The starting design was a 72-residue minibinder modelled against the C-type lectin lectoxin-Thr1-like protein from Siluroidei.

Target sequence: FSGADRFIRISSPYLSWTDAQAYCRSHHTDLASALNSSDNNFLFQLWNTQGDSWIGLYRDTWKWSDGTPATNLPWVPGEPDNKYGNENCASQINKVFNDYLCGTPAYFYCHTILPVREQQILRLQVKSDGSVLDPAVQSSILEQIKQKLAEKGMLENTTVTWRVQTDGNIFQKKNKDDL

Starting binder: DDDFDDDDDDDDDDYWTLLSLNGLSSAQFAYFKGDEMTDFVSDDDNKKTLTFPIADLNGKKIKVQLTTEFVR

Backbone model:
């Protein structure tokens, strides 16, 4: 995931903060943490669709739902004022946060964490009498490269393929001027 | 340099291709980017190469050079 894809709006069921936390932990990861202004912009986009929503922010000192410290929070001007001493959870409104009674039913945001998977491109060069243009030779080369890399333990859960070039061929002949 | 080359690439030509590795973990990706590829010889501009022979279907040796350099 990147950006908006990790935030998930929940407009049903309509839950207290604590029940919304349990819901997100059961179906996703947790109530949403907004760690920077980019996250806040994505939550604003979701706010335009469903309105005021719980996020994973709560206090005895302000913390995200997972217990990590919460800093640089975009409060409504004059907030959090804890007007009645019992507004210990935060909702996202427009582009900002507001403190609310944790027992109030509301919409909420969850987030999801996905592992990062990468791609690598390696250049292969060969001096050959042209036999590398034979598909059987190409398959043999690929299998020998796979074996070499697998001996290092570097191919677990990895897909290794030739890249077909724009001319439809796998191998291209280099002119000396191109070197 | 007109008729014959004194190098060891007499009638052979240079060929190239790209190998795609997908689904790498962060550790696997860092290995291919890092200096820990001990089987590779470092060239100028911090690229690393591995040169090895392979046998074709008739047992003829073909020299292969695999380079860790990113290609667009």
């Amino acid at each position: 995931f990147s950006g908006a894809d990790r935030f998930i709006r929940i407009s049903s069921p309509y839950l207290s903060w604590t029940d919304a936390q349990a819901y997100c932990r059961s179906h996703h990861t947790d109530l949403a943490s907004a760690l920077n202004s980019s996250d806040n912009n994505f939550l604003f986009q979701l706010w335009n669709t469903q309105g005021d929503s719980w996020i994973g922010l709560y206090r005895d000192t302000w913390k995200w739902s997972d217990g990590t410290p919460a800093t640089n929070l975009p409060w409504v001007p004059g907030e959090p004022d804890n007007k009645y001493g019992n507004e210990n959870c935060a909702s996202q409104i427009n582009k900002v946060f507001n403190d609310y009674l944790c027992g109030t039913p509301a919409y909420f945001y969850c987030h999801t964490i996905l592992p990062v998977r990468e791609q690598q491109i390696l250049r292969l060069q060969v001096k050959s009498d042209g036999s590398v243009l034979d598909p059987a030779v190409q398959s043999s080369i690929l299998e020998q490269i796979k074996q070499k890399l697998a001996e290092k333990g570097m191919l677990e859960n990895t897909t290794v393929t030739w890249r077909v070039q724009t001319d439809g061929n796998i191998f291209q002949k280099k002119n000396k001027d191109d070197l | 340099d007109d008729d014959f080359d004194d190098d060891d690439d007499d009638d052979d030509d240079d060929y190239w291709t790209l190998l795609s590795l997908n689904g790498l973990s962060s550790a696997q990706f860092a290995y291919f980017k890092g200096d820990e590829m001990t089987d590779f010889v470092s060239d100028d501009d911090n690229k690393k190469t591995l040169t090895f022979p392979i046998a074709d279907l008739n047992g003829k040796k073909i020299k292969v050079q695999l380079t860790t350099e990113f290609v667009r």

The binder's first strand, Asp13 to Leu24, paired with target residues 118–128 and also made backbone hydrogen bonds to Thr159, Thr161 and Arg163. Its first helix lay against target Gln120, Leu122 and Met154, while its fourth strand paired with target Arg123 and Gln125. Throughout, residues numbered above 100 belong to the target. All structures were computed rather than measured, as was each replacement's effect on binding. Each design was compared with the parent sequence, the best found up to that point.

## Design 1: positions 13 and 17

With glutamate in place of Asp13 and alanine in place of Thr17, the design ranked higher and became the parent sequence. Glu13 still touched target Lys173 but formed no salt bridge. Ala17 stayed against Trp162, Ile170 and Phe171, giving up side-chain contact with Leu124 and a hydrogen bond to Ile170. A small nonpolar residue may suit this hydrophobic patch, although neither replacement was tested alone.

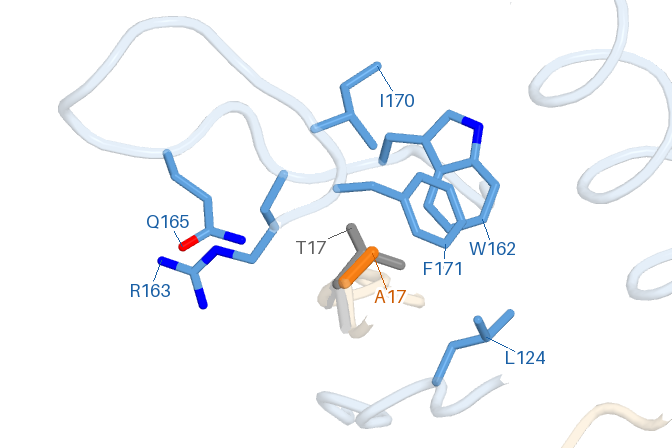
Alanine (orange) in place of Thr17 (gray), with target residues including Trp162, Ile170 and Phe171 in blue. These views use one predicted model apiece and draw its polar contacts as dashes; the description keeps to bonds found in a majority of the models.

## Design 2: positions 19, 32 and 60

Glutamine in place of Leu19, valine in place of Phe32 and aspartate in place of Lys60 made predicted binding far weaker. The complex could not be modelled reliably, so only the old contacts offered clues. Leu19 had sat among target Leu122, Leu124, Ile145 and Trp162, probably poor surroundings for an amide. Phe32 had touched Gln120 and Leu122, and reversing the charge of Lys60 would remove its salt bridge with Asp129.

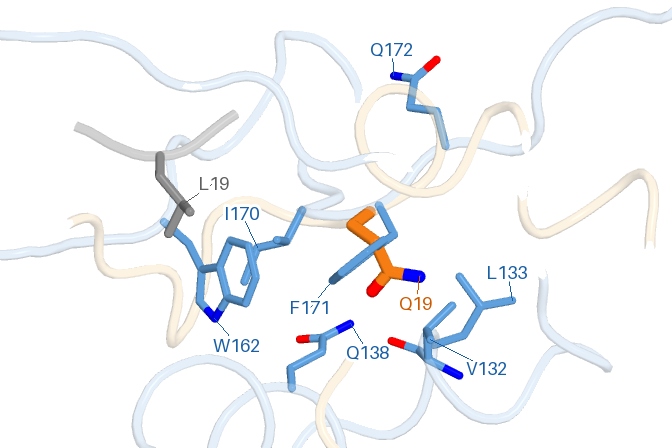
Glutamine in place of Leu19, superimposed on the parent's pose, with target Trp162, Ile170 and Phe171.

## Design 3: positions 19, 21 and 31

A design carrying phenylalanine in place of Leu19, methionine in place of Leu21 and histidine in place of Tyr31 was predicted to bind worse. Phe19 added target Val160 to its contacts, Met21 reached Leu149, and His31 remained against Met154. However, binder Leu24 lost side-chain contact with Glu118 and Gln120, suggesting that the new residues displaced their neighbours.

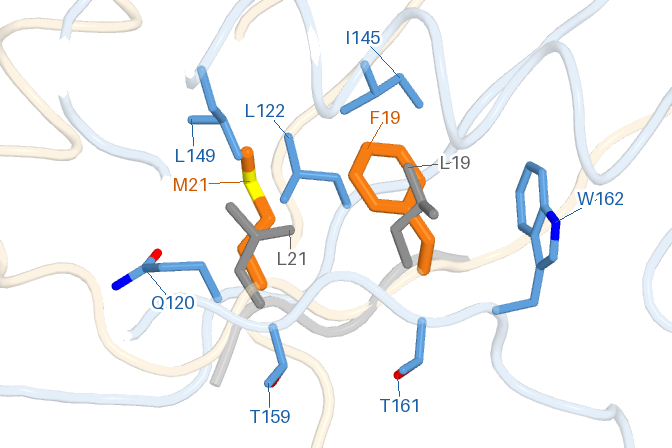
Phenylalanine and methionine in place of Leu19 and Leu21, near target Leu122, Ile145 and Leu149.

## Design 4: positions 21 and 57

Threonine in place of Leu21 and histidine in place of Leu57 were predicted to destabilize the complex. Thr21 exchanged packing against target Gln120 for an extra hydrogen bond to its backbone, while His57 kept Val137 but lost Ala136. Binder Leu24 no longer paired with Glu118, so the end of the strand may have loosened.

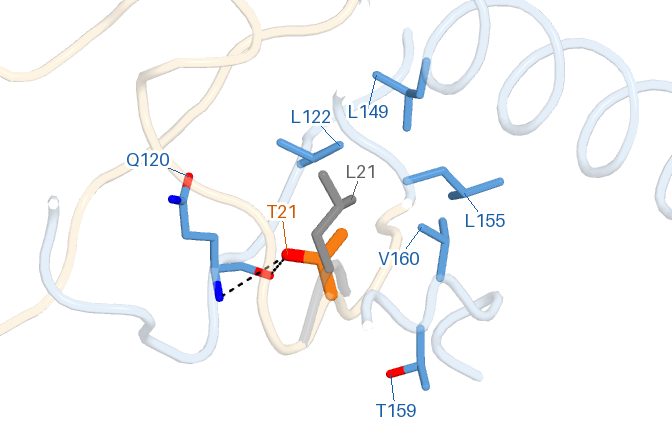
Threonine in place of Leu21, beside target Gln120, Leu122 and Val160.

## Design 5: positions 67 and 69

With aspartate in place of Thr67 and asparagine in place of Glu69, the binder was predicted to bind more weakly. Asp67 gained a salt bridge to target Arg123 but lost its backbone pairing there. Asn69 retained neither glutamate's bridge to Arg123 nor its backbone bonds to Gln120 and Ile121. Relocating the charge apparently could not compensate.

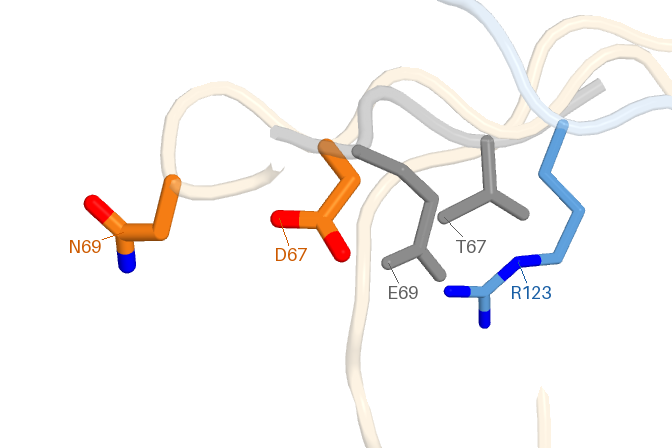
Aspartate and asparagine in place of Thr67 and Glu69, near target Arg123, with the parent superimposed on the new pose.

## Design 6: positions 19, 20 and 65

Combining tryptophan in place of Leu19, tyrosine in place of Ser20 and lysine in place of Gln65 gave a design that ranked lower. Trp19 reached target Leu149 and Val160 but left Leu124, and Tyr20 hydrogen-bonded to Arg163. Meanwhile, Lys65 lost backbone pairing with Gln125, and binder Leu21 parted from Leu122 and Val160, perhaps crowded by the indole ring.

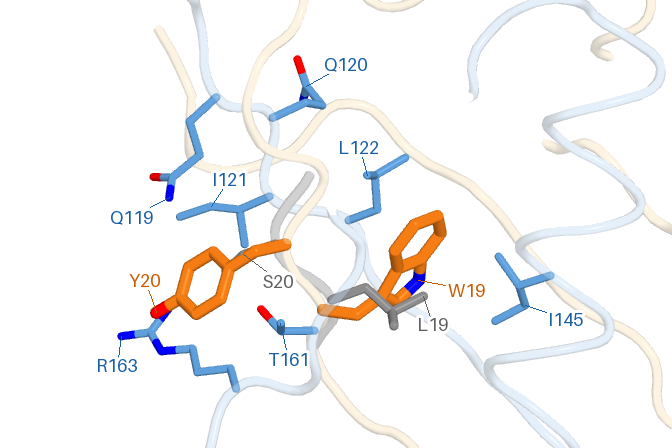
Tryptophan and tyrosine in place of Leu19 and Ser20, with target Leu122, Ile145 and Arg163.

## Design 7: positions 20, 22 and 69

Aspartates in place of Ser20 and Asn22, with tyrosine in place of Glu69, left predicted binding about the same, and the parent sequence was retained. Asp20 gained a salt bridge to target Arg163 and a hydrogen bond to Gln119, while position 22 lost its own bond to Gln119. Tyr69 lay against Ile121 and Arg123 without the former salt bridge. Gains and losses may have cancelled.

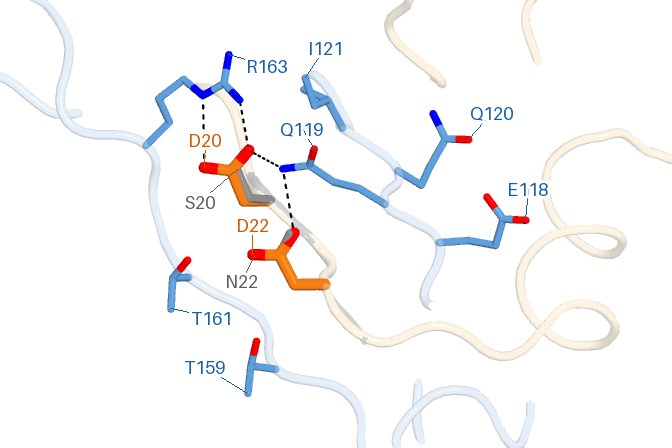
Aspartates in place of Ser20 and Asn22, near target Gln119, Thr161 and Arg163.

## Design 8: positions 21, 31 and 57

With phenylalanine in place of Leu21, histidine in place of Tyr31 and tyrosine in place of Leu57, predicted binding was weaker. Phe21 extended to target Ile145 and Leu149, His31 kept Met154, and Tyr57 hydrogen-bonded to Asp134. Yet binder Gly23 and Leu24 both lost backbone pairing with Glu118, which plausibly outweighed these additions.

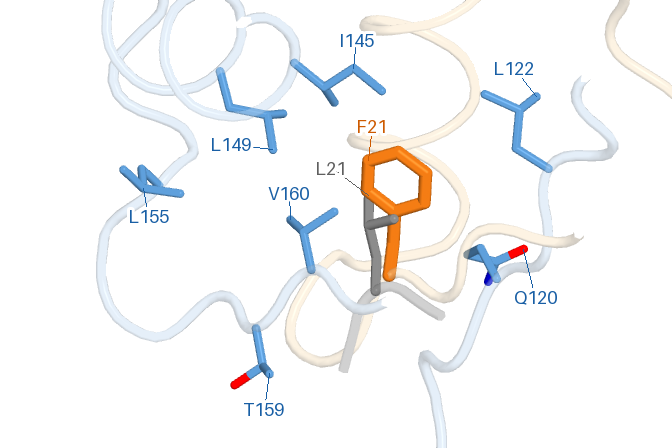
Phenylalanine in place of Leu21, among target Leu122, Ile145, Leu149 and Val160.

## Design 9: positions 22 and 26

Aspartate in place of Asn22 and lysine in place of Ser26 made little difference to the ranking and were not kept. Asp22 preserved the hydrogen bonds to target Gln119 and Thr159. Position 26, in the first helix, only grazed the target with either side chain, consistent with a peripheral role.

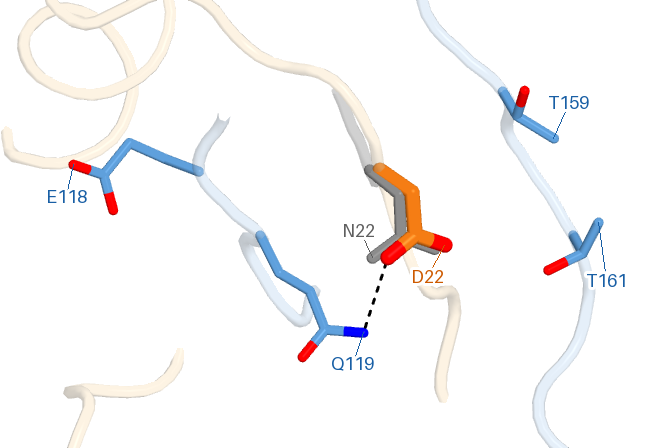
Aspartate in place of Asn22, beside target Gln119 and Thr159.

## Design 10: positions 62 and 65

Leucine in place of Ile62 and arginine in place of Gln65 were predicted to stabilize the complex, and both entered the parent sequence. On the fourth strand, Leu62 touched target Val126 as isoleucine had, and Arg65 maintained backbone pairing with Gln125. These unchanged contacts did not explain the gain.

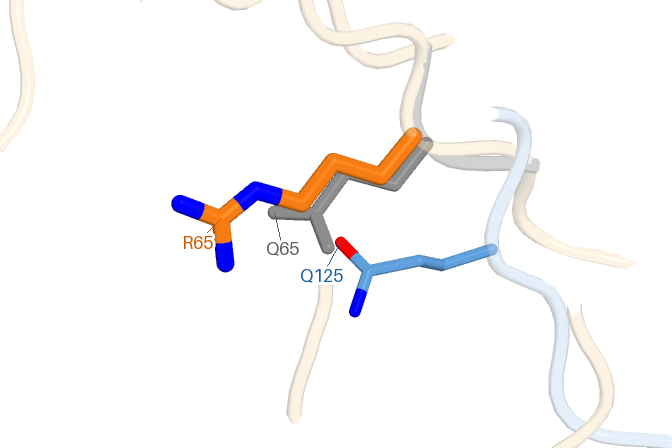
Arginine in place of Gln65, next to target Gln125.

## Design 11: positions 55 and 64

The design with proline in place of Ala55 and alanine in place of Val64 ranked lower. Proline, which lacks an amide hydrogen, lost the backbone hydrogen bond to target Gln144. The shorter Ala64 still met Val126 but no longer reached Leu124. Either loss could have contributed.

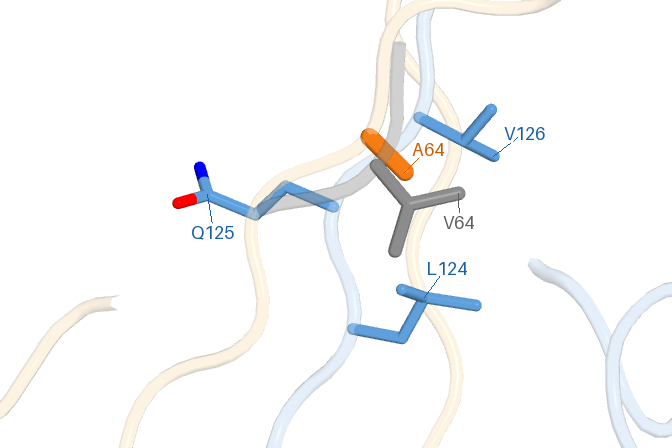
Alanine in place of Val64, near target Leu124 and Val126, with the parent superimposed on the new pose.

## Design 12: positions 16, 26 and 67

With glutamate in place of Trp16, proline in place of Ser26 and isoleucine in place of Thr67, the binder was predicted to bind more tightly. All three replacements were carried forward. Where tryptophan had simply rested against target Arg123, Glu16 formed a salt bridge, and it also hydrogen-bonded to Gln125. Ile67 kept its backbone pairing and added side-chain contact with those same two residues, whereas Pro26 made no lasting contact. A closer match to Arg123 and Gln125 was a plausible explanation, although the individual contributions were not separated.

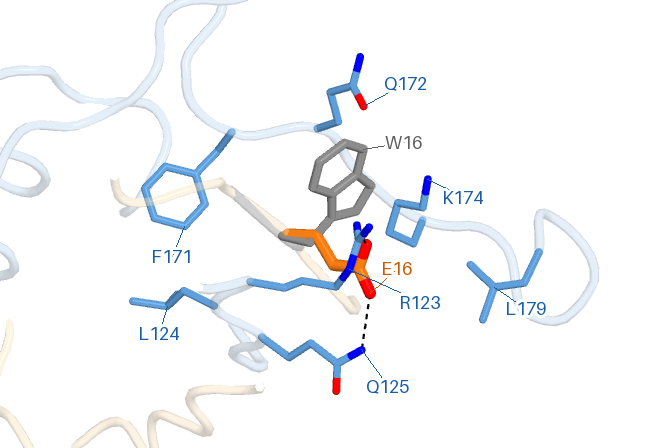
Glutamate in place of Trp16, with target Arg123, Gln125 and Lys174.

## Design 13: positions 27 and 35

Leucine in place of Ala27 and phenylalanine in place of Asp35 produced a design that ranked far lower. Neither position steadily touched the target before or after, so direct contacts offered no explanation. The added hydrophobic groups may have disturbed the binder itself, whose nearby Phe32 lost contact with target Leu122.

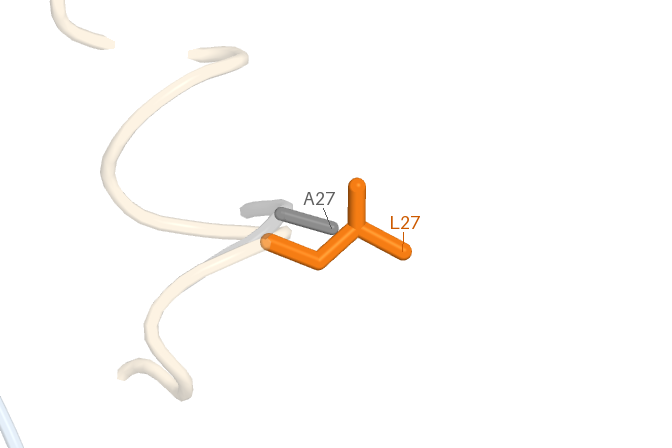
Leucine in place of Ala27, with no target residue near enough to show.

## Design 14: positions 69 and 71

Given tyrosine in place of Glu69 and leucine in place of Val71, the binder was predicted to bind worse. Tyr69 merely brushed target Arg123, where glutamate had formed a salt bridge, and position 71 still lacked a steady contact. Binder Asp39 also lost its bridge to Lys152. Unlike in design 7, no new acidic residue was present that might have offset the loss.

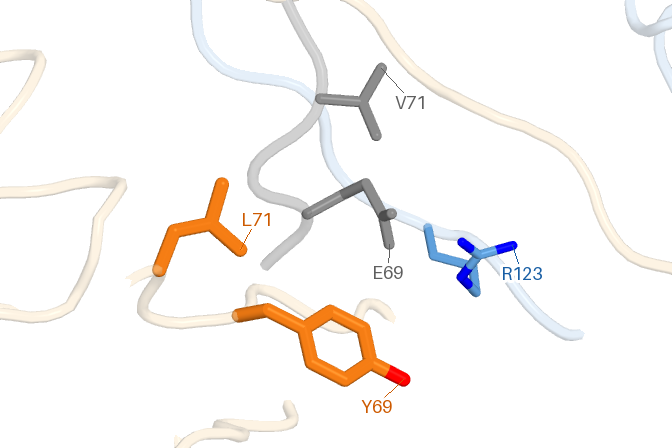
Tyrosine and leucine in place of Glu69 and Val71, with target Arg123 and the parent superimposed on the new pose.

## Design 15: positions 12, 39 and 71

Glutamate in place of Asp12, glutamine in place of Asp39 and tyrosine in place of Val71 were predicted to destabilize the complex greatly. Glu12 still touched target Ser128 but lost Lys127 and the hydrogen bond to the Asp129 backbone. Neutral Gln39 gave up the salt bridge to Lys152, and Tyr71 found no stable partner. The two lost loop attachments may together have accounted for the decline.

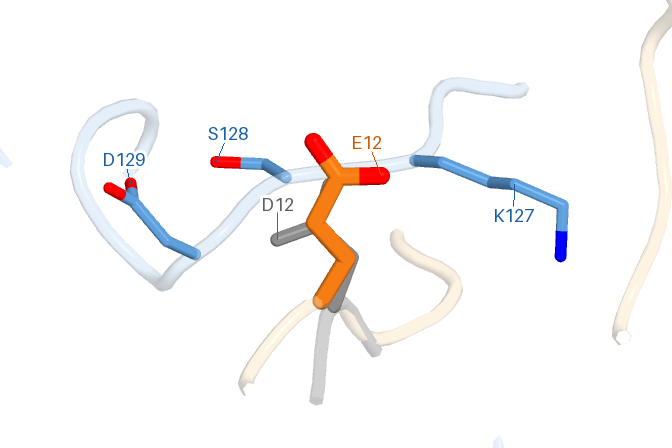
Glutamate in place of Asp12, beside target Lys127, Ser128 and Asp129.

## The resulting binder and the target's preferences

Design 12 was the best overall and ranked far higher than the starting design, with a confidently predicted interface. It carried Glu13, Glu16, Ala17, Pro26, Leu62, Arg65 and Ile67.

Final binder: DDDFDDDDDDDDEDYEALLSLNGLSPAQFAYFKGDEMTDFVSDDDNKKTLTFPIADLNGKKLKVRLITEFVR

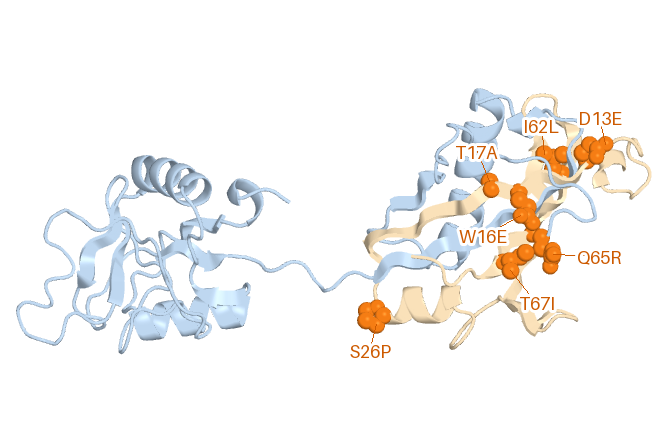
The final complex, with the target pale blue, the binder pale orange and the replaced side chains as orange spheres.

The predictions favored a binder whose first and fourth strands stayed paired with target residues 118–128. Along the hydrophobic face, they favored alanine at 17, leucine at 19 and 21, and retention of Phe32, Leu57 and Val64. Around target Arg123 and Gln125, the preferred combination was glutamate at 16 and 69, arginine at 65 and isoleucine at 67. Binder Asp12, Asp39 and Lys60 supplied further polar attachments.

Because replacements always came in groups, the cautions remain inferences. The predictions argued against aromatic or polar residues at 19 and 21, added hydrophobic bulk at 27 and 35, and uncompensated loss of the salt bridges at 39, 60 and 69. They also repeatedly disfavored designs that gained side-chain contacts at the expense of backbone pairing.